# Reading a nanobody interface through its side-chain swaps

The target is an SRPBCC family protein from Pseudomonadota.

Target sequence, possibly a single domain: MTTVNVSETVAASADDVWRIISDFGGVEPNEMIAGCTVDGEGVGAVRTITLNGGGEIIESLESHDNSAQVFSYAIINDCPLPVKNYLSTVKVSDDGNGGATVDWSSTFEAAGAPEDTVVDLIKGVYKGGIARVRSKLGL

Starting nanobody, numbered sequentially along the chain: EVQLVESGGGLVQAGGSLRLSCVASGIFSGKYATAWYRQPPGNERDWVATIFPTITLYADSVKGRFTVSRDNAKNTLYLQMNSLEPEDTATYYCWDKKRDIWGQGTLVTVSS

A model of the two together, with the target as the first chain:
Amino acid sequence: MTTVNVSETVAASADDVWRIISDFGGVEPNEMIAGCTVDGEGVGAVRTITLNGGGEIIESLESHDNSAQVFSYAIINDCPLPVKNYLSTVKVSDDGNGGATVDWSSTFEAAGAPEDTVVDLIKGVYKGGIARVRSKLGL
Amino acid sequence: EVQLVESGGGLVQAGGSLRLSCVASGIFSGKYATAWYRQPPGNERDWVATIFPTITLYADSVKGRFTVSRDNAKNTLYLQMNSLEPEDTATYYCWDKKRDIWGQGTLVTVSS
Repeated sequence: MTTVNVSETVAASADDVWRIISDFGGVEPNEMIAGCTVDGEGVGAVRTITLNGGGEIIESLESHDNSAQVFSYAIINDCPLPVKNYLSTVKVSDDGNGGATVDWSSTFEAAGAPEDTVVDLIKGVYKGGIARVRSKLGL
Repeated sequence: EVQLVESGGGLVQAGGSLRLSCVASGIFSGKYATAWYRQPPGNERDWVATIFPTITLYADSVKGRFTVSRDNAKNTLYLQMNSLEPEDTATYYCWDKKRDIWGQGTLVTVSS
């Protein structure tokens, strides 16, 4: 079992960061992603992320707690990424200085590339996601 | 029953180039991660490169010398190997993540 942890601060309140990062269907197109659709709301909602080169990543919202500002999601299909049994947790907390700390972690099995290569890939995805939160906040 | 068939191996002198192919017999899903591995004589199978729809990953030992690509219309995965070294001598295998299947391998021998 492989674990990834990324922790970064964002110069905005925890509530503002949470509102953006906890939007399960808020995945926007980029170089890798062609689009995202979501079916349902709250725990048990399923998002389908379509990749530009083809294939899909289908994820279910496994837990969501607005007061603790934490949610978790899992990949539920045999997806094109070099991972199996992927489960991720995103937690937002007050950094004590008027900003927020985003803790983005996951557990998975690397499949089709060495563990450290897959770890670096996943860390890049999380850092990109946090950078997008900053952009949406005008930071 | 999908099978992966590698070809393009052979004997080449150090500094030379080879291009390997991996073709699926039957239905080949080119939209998922596929990879090249190699097994040097008497050693474990080592990862070489992985391609999925929008990015590629390379082992440090081959980065800058090897290029993986995929032609979805032909259900074919390629490995372009340049600046070959004797340490690249191995049987090269392709692997399909979707079905967790391997090809039979193609032998590459790099002579000094």

All structures and binding effects here are computed, and only experiments could confirm them.

## 1. Position 33

The first candidate, p.Ala33Asn in CDR1, produced a large predicted gain in affinity. Ala33 had made a backbone-to-backbone hydrogen bond with target Pro80, whereas Asn33 had no stable contact, so local interactions did not explain the result. Elsewhere, binder Lys97 and Lys98 gained packing against target Lys84 and Asp78, respectively, while binder Thr54 and Leu57 left target Asn52 and Thr117. The benefit may have come from a shift in how the nanobody sat. This became the parent sequence, the basis for further swaps.

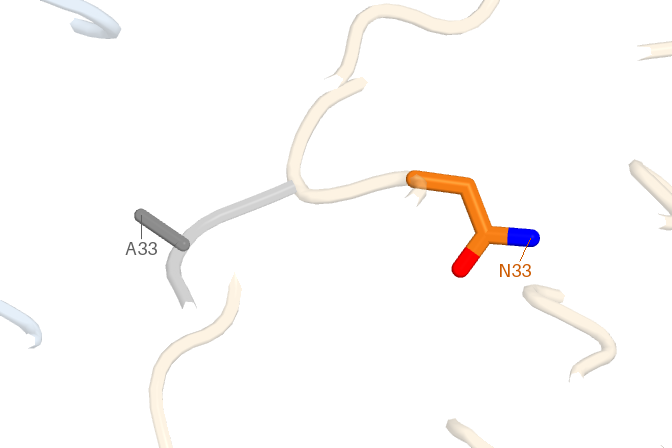
The p.Ala33Asn swap, with the old binder laid onto the new pose and no target residue near enough to draw; close-ups show old side chains in gray, new ones in orange and target residues in blue. Throughout, dashed lines are the polar contacts of just the one model drawn; a bond that most other predictions lack is treated as absent in the text.

## 2. Positions 55, 95 and 100

With p.Ile55Leu + p.Trp95Leu + p.Asp100Gln, predicted affinity fell sharply, and no reliable binding pose emerged. In the parent sequence, CDR2's Ile55 had only grazed target Leu121. In CDR3, Trp95 had rested against target Ala111 and Gly112, and Asp100 had no consistent partner. Losing tryptophan's broad ring over those small residues was a plausible cause, though the swaps were not separated.

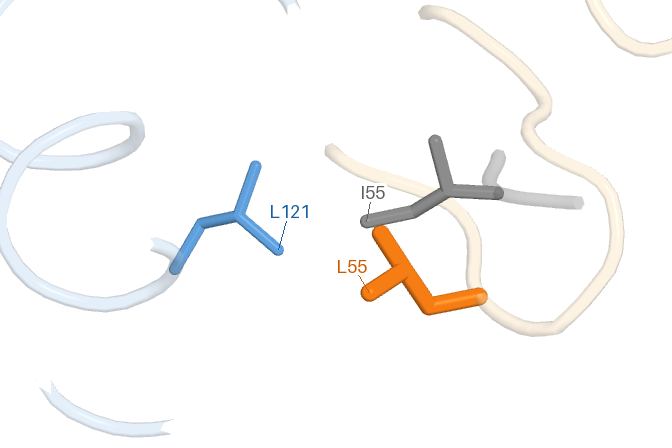
The p.Ile55Leu swap beside target Leu121.

## 3. Positions 52, 53 and 97

The candidate p.Phe52Ile + p.Pro53Asn + p.Lys97Met was predicted to bind far more weakly, and its placement was uncertain. In CDR2, Phe52 had covered target Pro80, Leu81 and Pro82, while Pro53 had touched target Gly54 and Pro80. CDR3's Lys97 had formed a salt bridge with target Asp78 and hydrogen bonds to the backbone of Cys79, Leu81 and Val83. Methionine cannot supply those polar interactions, but either CDR2 swap could also have contributed.

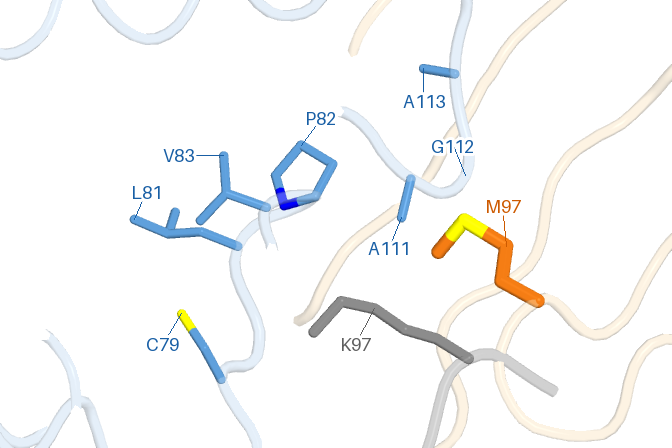
The p.Lys97Met swap among target Cys79, Leu81 to Val83 and Ala111 to Ala113.

## 4. Positions 53 and 54

Predicted binding was greatly reduced by p.Pro53Phe + p.Thr54Ala in CDR2. Phe53 kept proline's contacts with target Gly54 and Pro80 and also reached Leu51 and Gly55. Ala54 lost threonine's packing on target Leu51 and Gly53. Binder Asn33 gained a hydrogen bond to the target's Pro80 backbone, and binder Leu57 returned to target Thr117. These additions did not yield a better design, and the contacts left the responsible swap unclear.

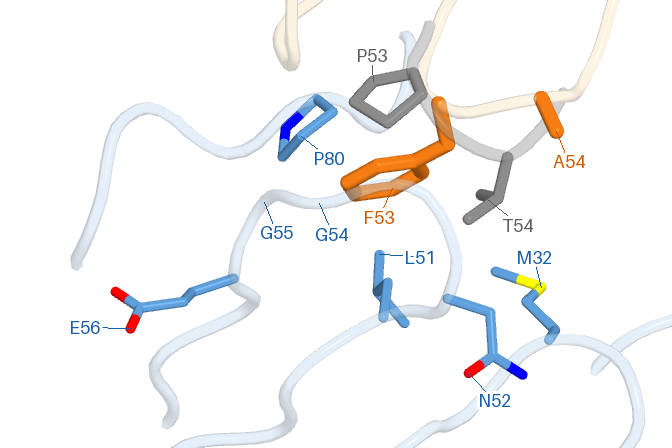
The p.Pro53Phe + p.Thr54Ala swaps near target Met32, Leu51, Asn52, Gly54 to Glu56 and Pro80.

## 5. Positions 54 and 97

Next, p.Thr54Ala + p.Lys97Gly underperformed in silico by a wide margin. Ala54 touched target Met32 in place of Leu51 and Gly53. Gly97, lacking a side chain, kept none of lysine's interactions, and binder Trp95 and Lys98 lost their respective contacts with target Ala111 and Asp78. Removing the lysine probably loosened CDR3's hold, although the alanine's share was unknown.

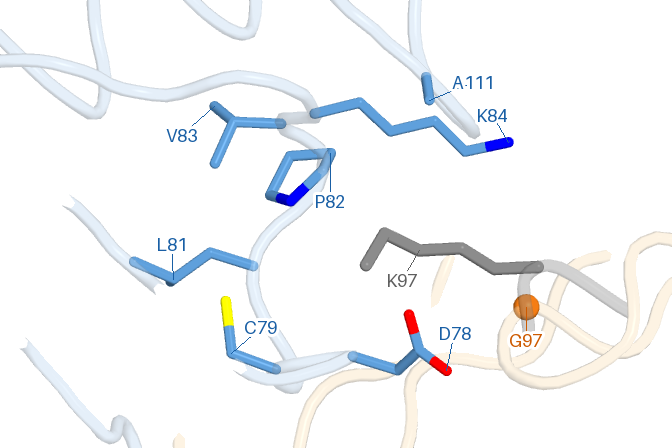
The p.Lys97Gly swap beside target Asp78, Cys79, Leu81 to Lys84 and Ala111.

## 6. Positions 31, 52 and 97

A large predicted loss followed p.Lys31Asn + p.Phe52Met + p.Lys97Thr, with no dependable model of the complex. CDR1's Lys31 had merely brushed target Gly54, so the other swaps were likelier causes. Met52 removed the aromatic ring that had lain on target Pro80 to Pro82, and Thr97 lacked lysine's reach and its charge for pairing with target Asp78.

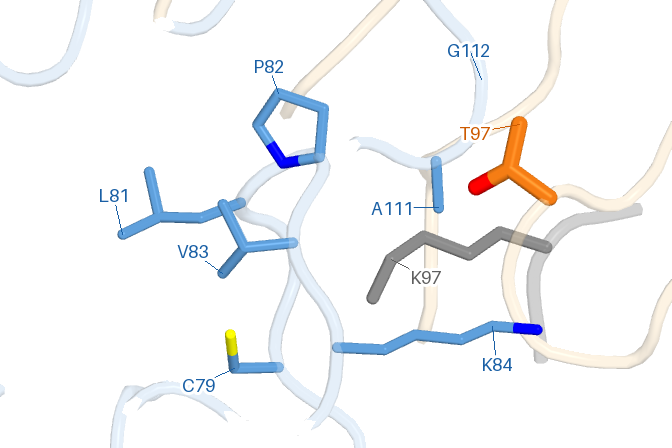
The p.Lys97Thr swap near target Cys79, Leu81 to Lys84, Ala111 and Gly112.

## 7. Isoleucine at position 97

On its own, p.Lys97Ile made predicted affinity fall steeply and left the pose unresolved. This isolated position 97. Lysine's terminal ammonium group can both pair with an acid and donate hydrogen bonds to backbone carbonyls. Isoleucine's hydrocarbon side chain can do neither, which likely left target Asp78 and the adjoining loop without a key partner.

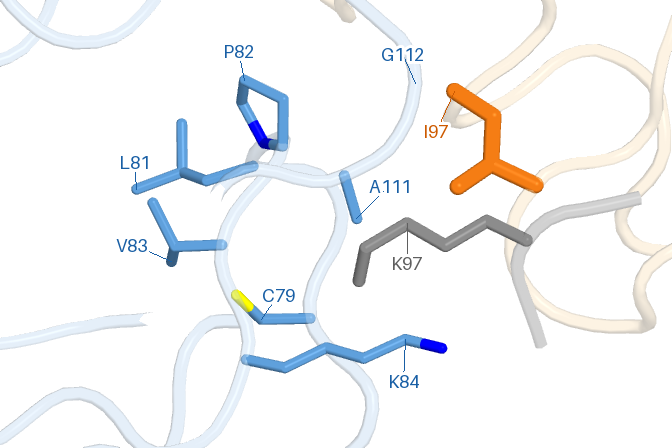
The p.Lys97Ile swap with target Cys79, Leu81 to Lys84, Ala111 and Gly112.

## 8. Leucine at position 97

The swap p.Lys97Leu was predicted to bind much more weakly, again without a trustworthy pose. Leucine branches farther from the backbone than isoleucine, yet it fared similarly. That suggested the problem was the missing charge and hydrogen bonds to the target's Asp78 loop, more than one awkward shape.

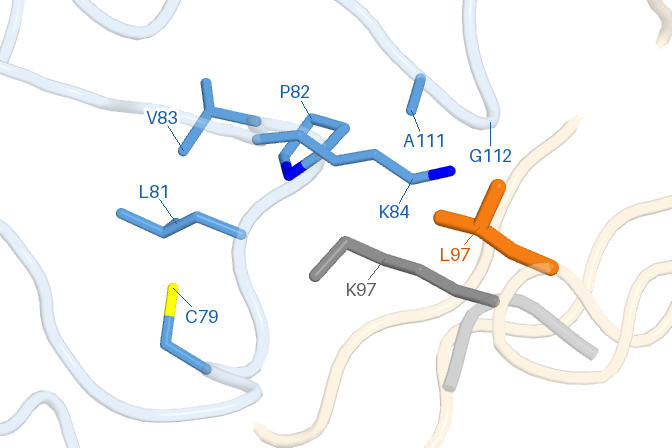
The p.Lys97Leu swap alongside target Cys79, Leu81 to Lys84, Ala111 and Gly112.

## 9. Serines at positions 53 and 54

Predicted affinity rose with p.Pro53Ser + p.Thr54Ser. Where Pro53 had packed against target Gly54 and Pro80, Ser53 lay against Leu51 and Gly53 and hydrogen-bonded to the backbone of Gly53 and Gly54. Ser54 retained only a light touch on target Gly53. Binder Asn33 gained a hydrogen bond to the target's Pro80 backbone, while binder Phe52 and Leu57 reached target Leu121 and Thr117, respectively.

Glycines leave their backbone accessible, and serine, unlike proline, can donate hydrogen bonds. That offered a plausible explanation, though neither swap was tested alone. Both entered the parent sequence.

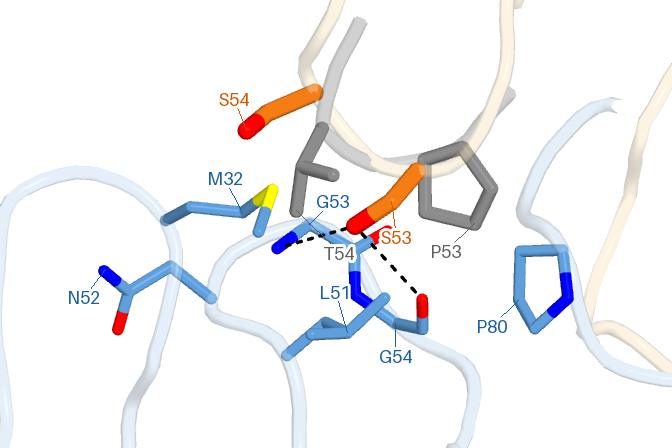
The p.Pro53Ser + p.Thr54Ser swaps near target Met32, Leu51 to Gly54 and Pro80.

## 10. Positions 52 and 57

The CDR2 pair p.Phe52Tyr + p.Leu57Val brought a large predicted loss. Tyr52 still packed against target Pro80, Leu81, Pro82 and Leu121, and Val57 still met target Thr117, so the contacts offered no explanation. Tyrosine's hydroxyl may have suited that nonpolar patch poorly, or the shorter valine may have fitted less snugly.

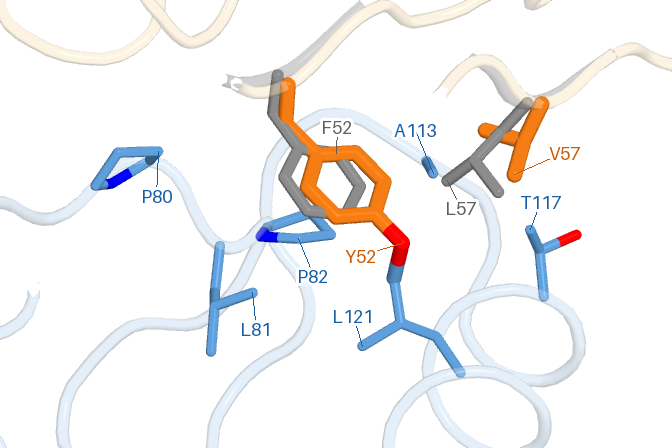
The p.Phe52Tyr + p.Leu57Val swaps near target Pro80 to Pro82, Ala113, Thr117 and Leu121.

## 11. Methionine at position 97

Tested alone, p.Lys97Met strongly underperformed the parent sequence in silico. Met97 preserved the packing that lysine now made against target Pro82 and Ala111, but lost the Asp78 salt bridge and the backbone hydrogen bonds to Cys79, Leu81 and Val83. Because methionine roughly matches lysine's shape, this was the clearest sign that the charged tip mattered.

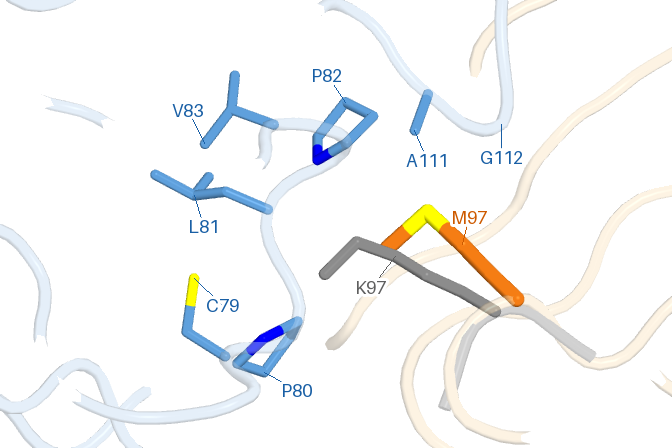
The p.Lys97Met swap beside target Cys79 to Val83, Ala111 and Gly112.

## 12. Positions 31, 53 and 57

For p.Lys31Arg + p.Ser53Tyr + p.Leu57Thr, predicted binding was severely reduced and the docking was uncertain. Lys31 had no lasting contact by then, but Ser53 had bonded to the backbone of target Gly53 and Gly54, and Leu57 had leaned on target Thr117. A bulky tyrosine might have crowded the glycines, while threonine offered less nonpolar surface than leucine. No single swap could be blamed.

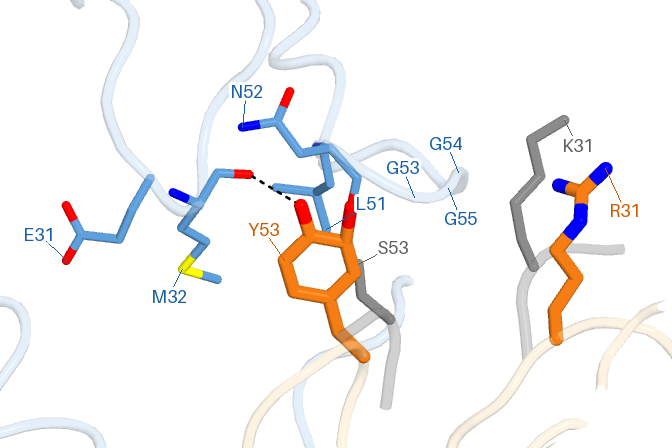
The p.Ser53Tyr and p.Lys31Arg swaps near target Glu31, Met32 and Leu51 to Gly55.

## 13. Tryptophan at position 57

Predicted affinity dropped markedly with p.Leu57Trp, and no convincing pose was found. Leu57 had packed against Thr117 on a target helix. Tryptophan is also hydrophobic, but its large, rigid ring may not have fitted there.

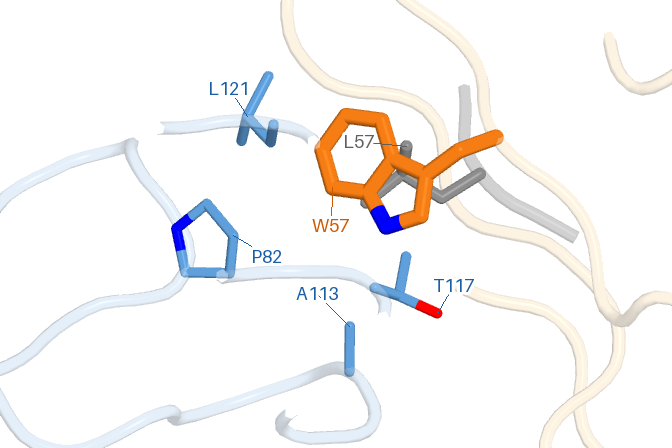
The p.Leu57Trp swap near target Pro82, Ala113, Thr117 and Leu121.

## 14. Positions 30, 31 and 55

The candidate p.Gly30Leu + p.Lys31Ser + p.Ile55Thr was predicted to bind more tightly. CDR1 positions 30 and 31 had no persistent target contact before or after. In CDR2, Ile55 had packed on target Met32, which Thr55 only skimmed. The contacts did not account for the gain, though replacing a flexible glycine could have altered the loop's preferred shape. All three swaps were carried into the parent sequence.

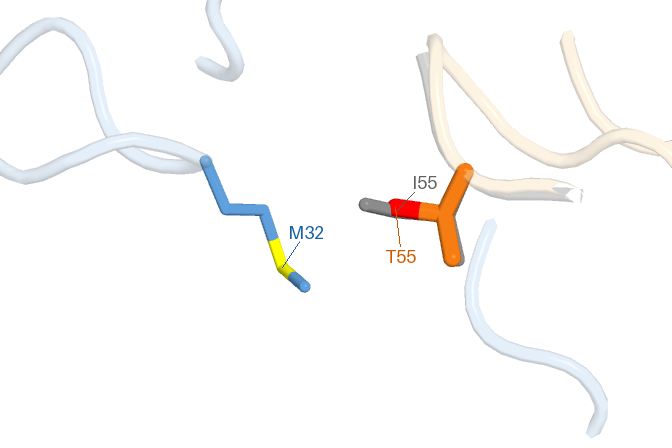
The p.Ile55Thr swap beside target Met32.

## 15. Positions 33 and 50

Combining p.Asn33Leu + p.Thr50Trp gave a large predicted loss and no credible pose. Asn33 had packed on target Pro80 and hydrogen-bonded to its backbone, while CDR2's Thr50 had bonded to the backbone of target Gly112. Both swaps put larger, more hydrophobic side chains at these polar contacts, so either lost bonds or crowding could have been responsible.

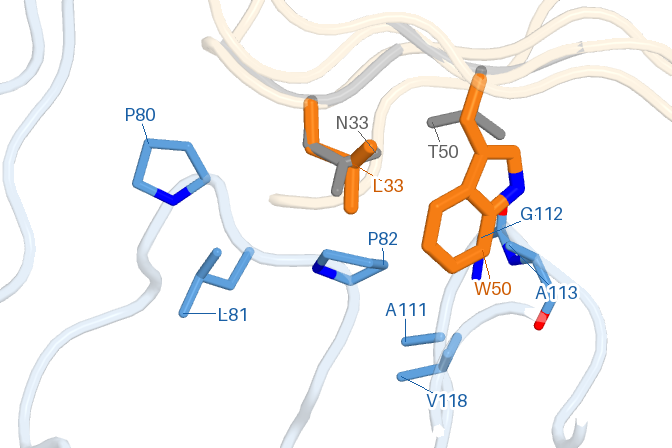
The p.Thr50Trp + p.Asn33Leu variant laid onto the earlier design's pose, near target Pro80 to Pro82, Ala111 to Ala113 and Val118.

## 16. Positions 57 and 95

With p.Leu57Asp + p.Trp95Phe, the nanobody was predicted to bind far more weakly and could not be placed reliably. Aspartate introduced a charge where leucine had packed on target Thr117, and phenylalanine offered a smaller ring where tryptophan had covered target Ala111 and Gly112. Either could have weakened the packing.

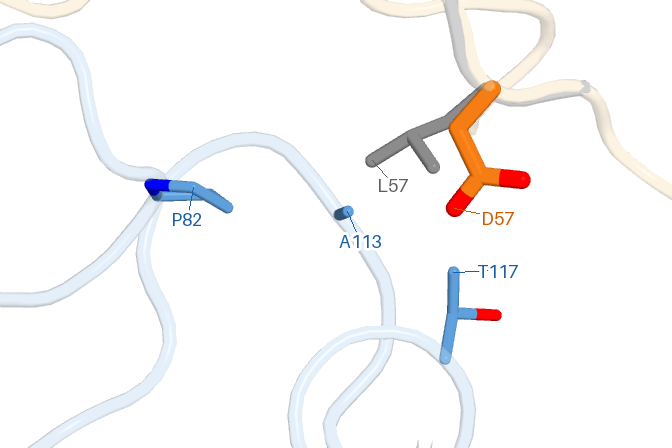
The p.Leu57Asp swap, with the variant laid onto the earlier design's pose, near target Pro82, Ala113 and Thr117.

## What the predictions favor

Candidate 14 was the best overall, carrying p.Gly30Leu + p.Lys31Ser + p.Ala33Asn + p.Pro53Ser + p.Thr54Ser + p.Ile55Thr. It far outperformed the starting design in silico, and its interface was modelled with confidence.

Final sequence: EVQLVESGGGLVQAGGSLRLSCVASGIFSLSYNTAWYRQPPGNERDWVATIFSSTTLYADSVKGRFTVSRDNAKNTLYLQMNSLEPEDTATYYCWDKKRDIWGQGTLVTVSS

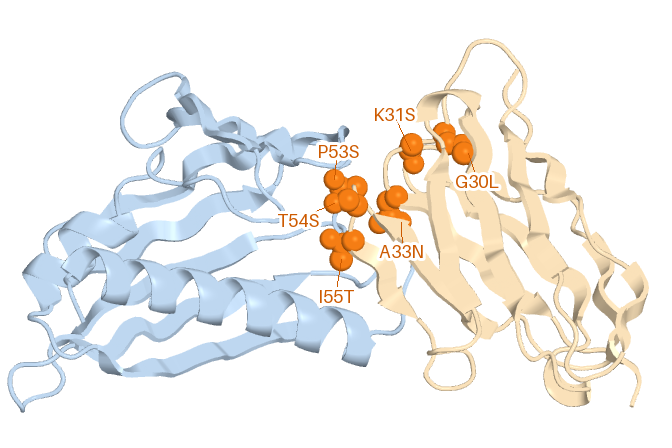
The final complex, with the target in pale blue, the binder in pale orange and side chains that differ from the start as orange spheres.

The predictions most clearly favored lysine at binder position 97, pairing with target Asp78 and bonding to the backbone of Cys79, Leu81 and Val83. Binder Lys98 also packed on target Asp78. Compact polar residues suited other stretches of exposed target backbone: binder Asn33 at Pro80, Thr50 at Gly112, and Ser53 at Gly53 and Gly54.

Aromatic and nonpolar side chains supplied much of the packing. Binder Phe52 covered target Pro80 to Pro82 and Leu121, binder Tyr32 met target Gly54, Gly55 and Pro80, and binder Leu57 rested on target Thr117. The binder's Trp95 and framework Trp47 lay along the target's Ala111 to Pro114 loop, with Trp47 also bonding to the Gly112 backbone.

Single swaps argued against nonpolar residues at binder position 97 and tryptophan at 57. Combined swaps suggested, less firmly, avoiding bulk at 33, 50 and 53, shorter or polar residues at 57, and replacements for Phe52 or Trp95. Overall, the predictions favored closely fitted packing with well-placed hydrogen bonds to the target's backbone.